User: How can a nanobody grip a surface that mixes charged side chains, an exposed strand edge and nonpolar patches? My target is the bacterial cell division protein FtsZ, possibly just one domain of it.

Target sequence: MENLKVTEIVEKNGIKIVVIGVGGGGSNMVEHLLESDIADKVKLVSINTDRQALNNSNIPNKLQIGEKITGGKGAGMKPEVGKAAAMENYNEIKEMLSKF

Starting nanobody: QVQLQESGGGLVQAGGSLRLSCAASGGTISDYSMGWFRQAPGKEREFVAASSGSGGTTYYADSVRGRFTISRDNAKNTVYLEMNSLKPEDTAVYYCAANRGRYWITQESELWDFWGQGTQVTVSS

Here is the predicted structure of the unmutated complex.
Amino acid sequence: MENLKVTEIVEKNGIKIVVIGVGGGGSNMVEHLLESDIADKVKLVSINTDRQALNNSNIPNKLQIGEKITGGKGAGMKPEVGKAAAMENYNEIKEMLSKF
Amino acid sequence: QVQLQESGGGLVQAGGSLRLSCAASGGTISDYSMGWFRQAPGKEREFVAASSGSGGTTYYADSVRGRFTISRDNAKNTVYLEMNSLKPEDTAVYYCAANRGRYWITQESELWDFWGQGTQVTVSS
Repeated sequence: MENLKVTEIVEKNGIKIVVIGVGGGGSNMVEHLLESDIADKVKLVSINTDRQALNNSNIPNKLQIGEKITGGKGAGMKPEVGKAAAMENYNEIKEMLSKF
Repeated sequence: QVQLQESGGGLVQAGGSLRLSCAASGGTISDYSMGWFRQAPGKEREFVAASSGSGGTTYYADSVRGRFTISRDNAKNTVYLEMNSLKPEDTAVYYCAANRGRYWITQESELWDFWGQGTQVTVSS
């Protein structure tokens, strides 16, 4: 007989956890999770405007946003540029999340 | 639905070069992220390389970086994997894959939508 408390929580909830790093700082935090024991239990994602940062990342799921707004470069620490980049690729973000 | 057909596999000596082709039909490759995976006997399918549809941004597994090049020819609706400095450990069936997310690259094979049937590459020592 399985441990009812643990088995019920896992089966009942069916929770899938996706950890998303946005931009350079967020992606650096997700990079730390790659080395941890939980890397096998969660989906790890990096979303960035900076194409080169994405290419250099070891994070297994990568989404480039804001190609038109930034030309594949960083948003320059400007919140309005980051928001516009997310809106440019709103549908792609939704589609990616729906596949997990 | 896009359909993918690999070709160009074969037997090559270590240190040699080979170019794989993946011809797409039923869809336009610029609408997709395109990738190459490989599977050696007794091993899981592993990521090799990918090209986003947004502008040809490319990603490579560390084991092939600097030796393999993924490229696209939109006029022929074909994706290539140019393999140089081949090693016996590159021996595998190579699969072409496509994903609807043209900006999204994943190294996780189960998240790719469409697959070719594979082409064998054998590197002799």

Reply: It has to offer suitable partners to polar groups that give up their water, while fitting the nonpolar surface. Here its CDR3 loop pairs with the target's backbone at P60, K62 and Q64, and CDR2 sits by the target's R51 to N55. All structures and binding effects here are computed predictions, not laboratory measurements. Numbering is sequential along each chain, without an antibody scheme.

User: With the starting nanobody as the reference, what does Y103G/D113S do?

Reply: In CDR3, Y103 pairs with the backbone of target Q64 and rests against target E67 and E92, while D113 forms a salt bridge with target K99. The step is predicted to impair binding. Glycine keeps the pairing and adds a backbone hydrogen bond to target E92; serine hydrogen-bonds to target K99. Losing the ring, the charge or both could be responsible.

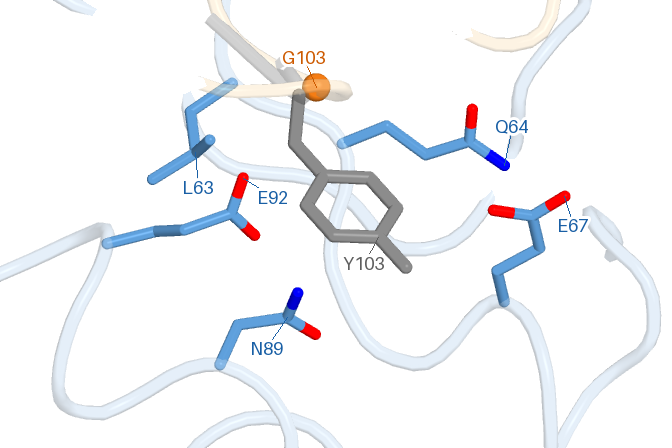
Y103G near target Q64, E67 and E92, with the old side chain gray, the new residue orange and target residues blue. Only one of the repeated predictions is pictured each time, with dashes for its possible hydrogen bonds; the text counts only contacts that most of the models share.

User: What about Y103S alone?

Reply: This removes the same ring from target E67 and E92, and predicted binding is essentially unchanged, so the reference stays. Serine preserves the backbone pairing and hydrogen-bonds to target E92, which may compensate for the lost packing.

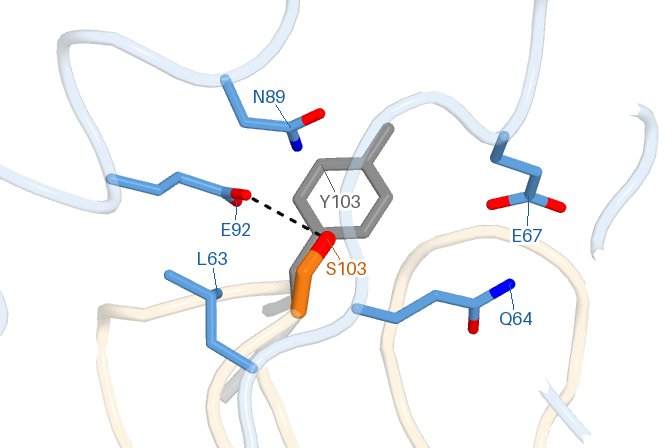
Y103S beside target Q64, E67 and E92.

User: And I105L/T106I?

Reply: In CDR3, I105 pairs with the backbone of target K62, and T106 hydrogen-bonds to target N61. The modelled interaction gets much weaker, and no reliable pose emerges. Leucine lacks the beta branching that favors strands, and isoleucine has no hydroxyl, but either explanation is conjecture.

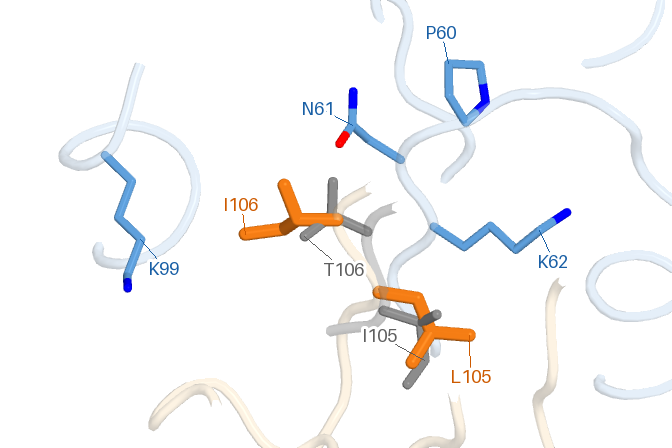
I105L/T106I with target P60, N61 and K62.

User: How does Y103H/T106H fare?

Reply: It replaces the ring by target E67 and E92 and the hydroxyl bonded to target N61. Binding is predicted to suffer. H103 hydrogen-bonds to both glutamates, but H106 merely touches the asparagine. The nanobody also loses hydrogen bonds from Q107 to target P60 and from E108 to target N61, so disruption along the strand may outweigh the gains.

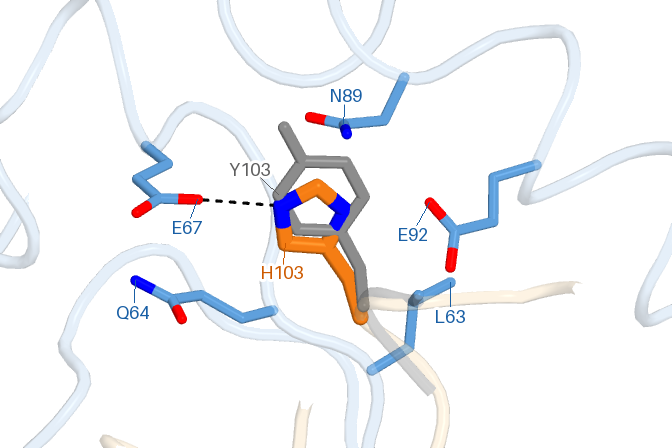
Y103H near target Q64, E67 and E92.

User: What happens with T57S in CDR2?

Reply: T57 lies against target R51 and hydrogen-bonds to it. The modelled interaction holds steady. Serine still touches that arginine but bonds to target N55 instead, apparently an even trade.

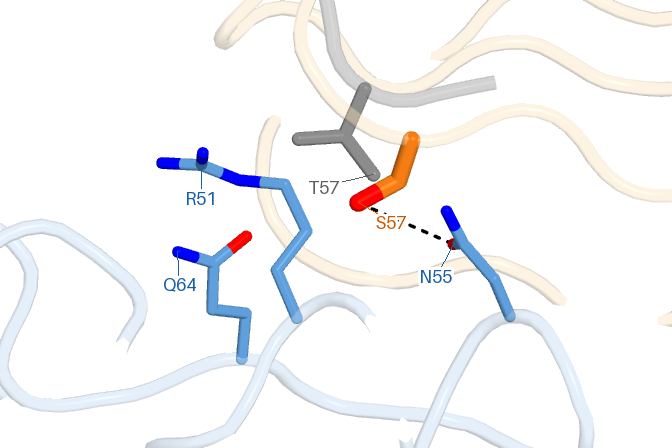
T57S among target R51, N55 and Q64.

User: And I105W?

Reply: I105 contacts target K62 through its backbone. This substitution is predicted to impair binding. Tryptophan retains the pairing and adds side-chain contact with that lysine, so the contacts do not explain the decline; its bulk may suit the loop poorly.

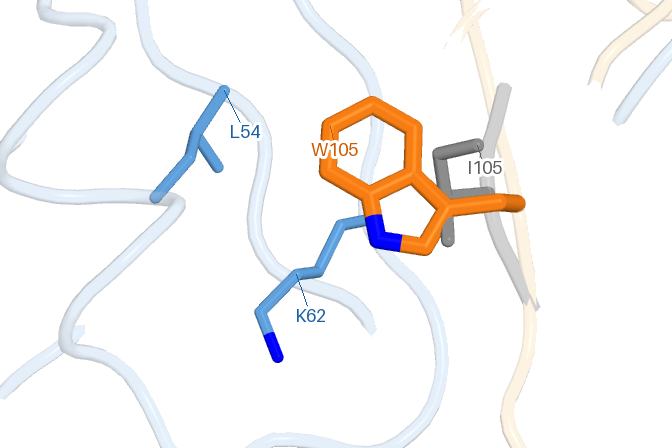
I105W beside target L54 and K62.

User: What does Y59W do?

Reply: Y59, in CDR2, covers target L54, N55 and K62. Predicted binding stays about level. Tryptophan leaves target L54 and reaches target S57 and N58, while the nanobody's G56 and T58 gain backbone hydrogen bonds to target N55. The loop seems able to adjust without a net benefit.

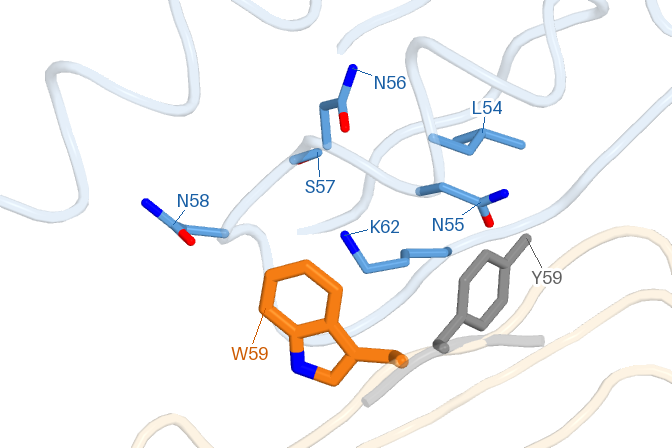
Y59W with target L54, N55, S57, N58 and K62.

User: What about I105T?

Reply: This again changes the residue paired with target K62. The modelled interaction becomes far weaker, with no dependable pose from which to read contacts. Threonine is also beta-branched, so branching alone seems insufficient; nonpolar character probably matters too.

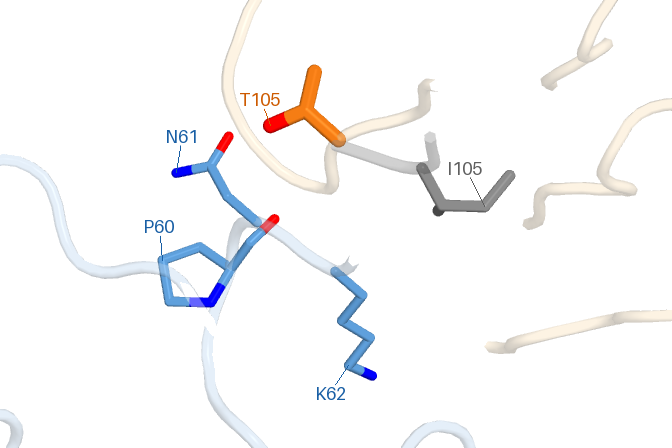
I105T laid onto the reference pose, near target P60, N61 and K62.

User: And Y59L/E108Q?

Reply: Y59 rests on target L54, N55 and K62, while E108 in CDR3 makes a salt bridge with target K43 and a hydrogen bond to target N61. No real change in binding is predicted. Leucine settles against target N58, P60 and K62, and glutamine keeps the hydrogen bond. The nanobody's E110 still pairs with target K43, perhaps cushioning the lost charge.

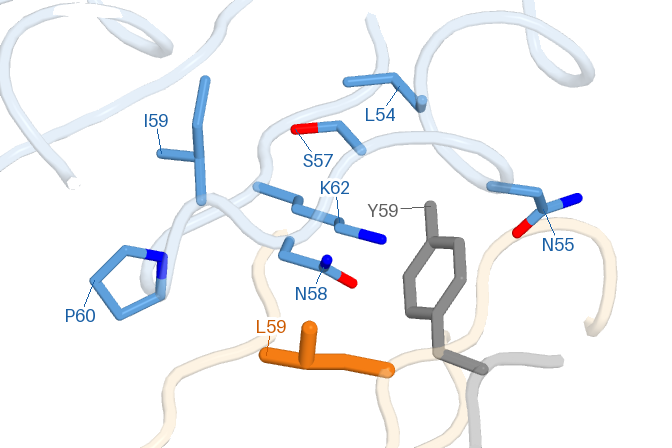
Y59L near target N58, P60 and K62.

User: How does T57V/I105V turn out?

Reply: T57 bonds to target R51, and I105 pairs with target K62. Together the substitutions are predicted to improve binding, making this the new reference. V57 nestles against target L54, K62 and Q64, while V105 keeps the pairing and touches the lysine. The nanobody's G56 and T58 gain backbone hydrogen bonds to target N55. Compact nonpolar groups plausibly fit well, though neither substitution can be credited alone.

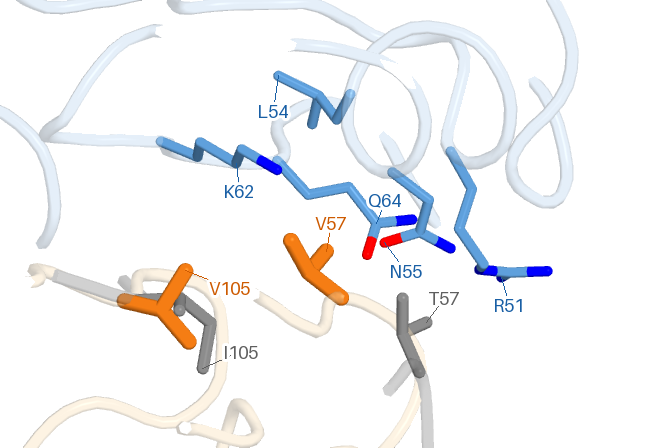
T57V/I105V among target R51, L54, N55, K62 and Q64.

User: From there, what about V57S/V105F?

Reply: These replace the valine against target L54, K62 and Q64 and the one paired with target K62. The modelled interaction gets weaker. Phenylalanine keeps its position's contacts, but serine trades packing for a hydrogen bond to target N55, and the neighboring backbone bonds to that asparagine disappear. A looser CDR2, extra bulk in CDR3 or both may be the cause.

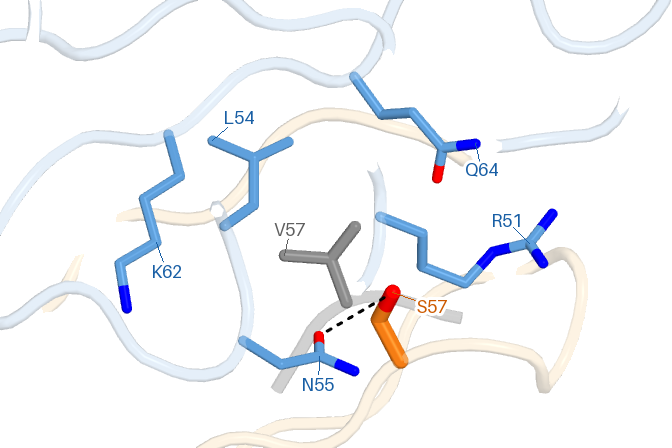
V57S near target L54, N55, K62 and Q64.

User: And Y103F/T106V?

Reply: In the reference, Y103 lies against target Q64 and E67, and T106 bonds to target N61. This step is predicted to impair binding severely. F103 keeps the backbone pairing but packs against target E92, and V106 touches target N61 without bonding. Both hydroxyls are gone. Every step replacing T106 has fared poorly, which suggests its hydrogen bond matters, although it never changes alone.

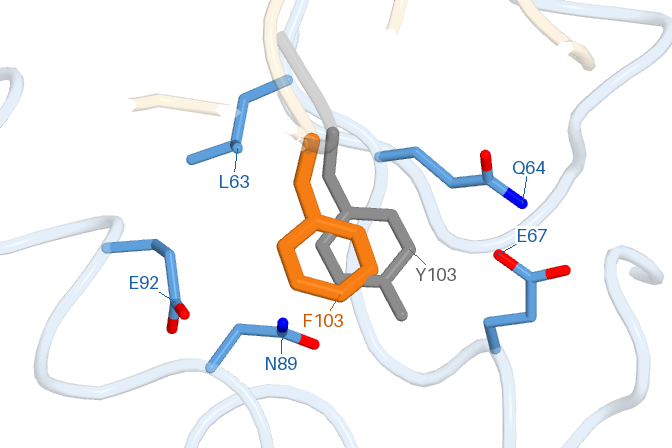
Y103F beside target Q64, E67 and E92.

User: What does G101L do?

Reply: G101, in CDR3, has no persistent contact with the target. The modelled interaction gets stronger, and this design becomes the reference. Leucine lies across target E92, E95 and M96, probably covering unused helix surface formed by the methionine and the glutamates' carbon chains. The nanobody's W104 also gains a hydrogen bond to target N61.

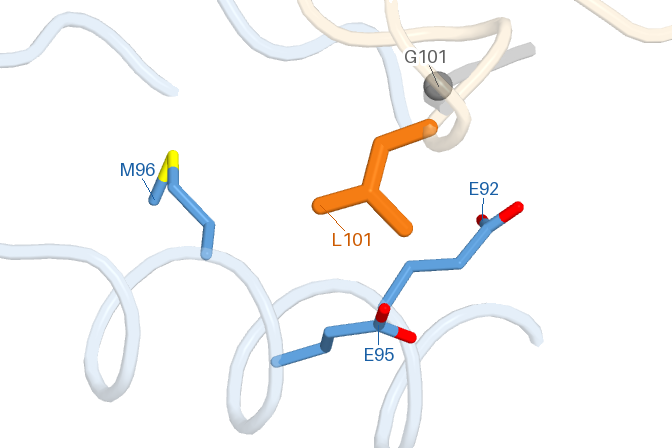
G101L with target E92, E95 and M96.

User: What about W104L?

Reply: Besides bonding to target N61, W104 sits against target M96, K99 and F100. Predicted binding is about the same, so tryptophan stays. Leucine contacts target L63 and M96, suggesting that a smaller hydrophobic group can serve this patch.

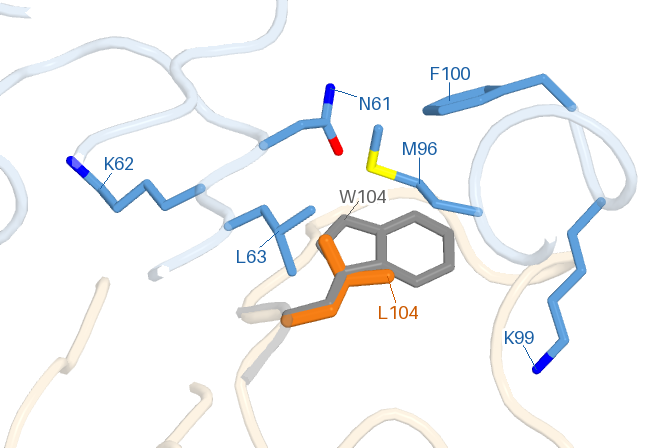
W104L among target N61, L63, M96, K99 and F100.

User: And D113S by itself?

Reply: D113 supplies the salt bridge to target K99. A large loss of binding is predicted. Serine finds no lasting partner, and the nanobody's N99 and W104 lose their hydrogen bonds to target K99 and N61 respectively. The charge pair probably steadies this part of the loop.

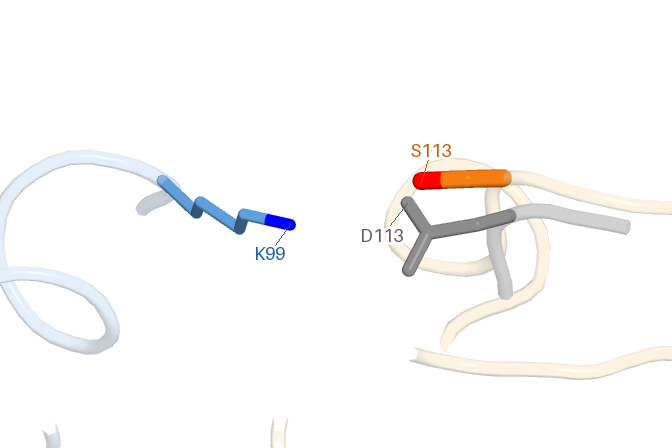
D113S near target K99.

User: What happens with V105F alone?

Reply: V105 pairs with the backbone of target K62. The modelled interaction weakens sharply. Phenylalanine preserves that pairing and adds contact with the lysine, so the contacts offer no explanation. As with tryptophan, a large ring may strain the loop's fit.

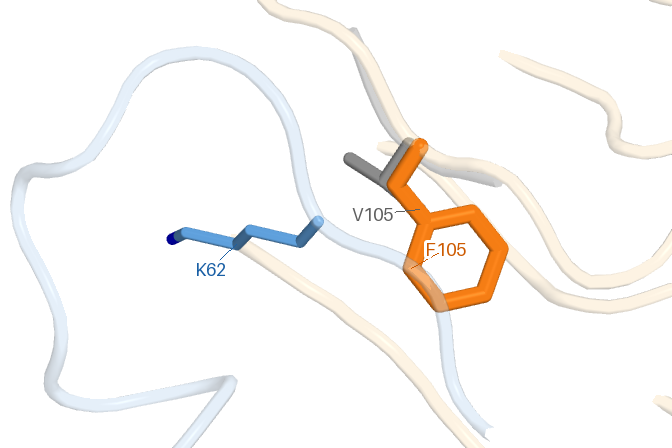
V105F beside target K62.

User: Which design is best overall?

Reply: The one carrying T57V/G101L/I105V, which has a confidently modelled interface and is predicted to bind far better than the start.

Final nanobody: QVQLQESGGGLVQAGGSLRLSCAASGGTISDYSMGWFRQAPGKEREFVAASSGSGGVTYYADSVRGRFTISRDNAKNTVYLEMNSLKPEDTAVYYCAANRLRYWVTQESELWDFWGQGTQVTVSS

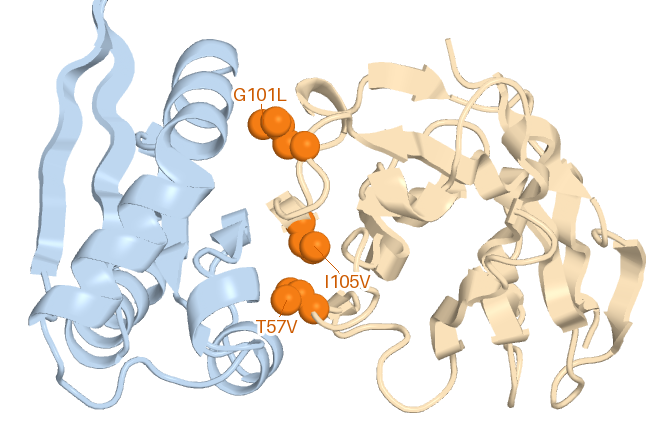
The whole final complex, with the target pale blue, the nanobody pale orange and side chains that differ from the start as orange spheres.

User: So what does this target want from a binder?

Reply: The predictions favor a CDR3 whose positions 103, 105 and 107 pair with the backbone of target Q64, K62 and P60. At 105 they favor a compact, nonpolar, beta-branched side chain, valine or isoleucine, over aromatic rings or threonine. Beside the strand, they favor leucine at 101 and a hydrophobic residue at 104, both against target M96, and aspartate at 113 opposite target K99.

Threonine at 106, bonded to target N61, looks worth keeping, and valine at 57 appears to suit target L54, though both conclusions rest on paired substitutions. Nanobody positions 59 and 108 allow some variation, and 103 accepts tyrosine or serine. The models argue against removing the charge at 113, crowding 105, or assuming that added contacts mean stronger binding.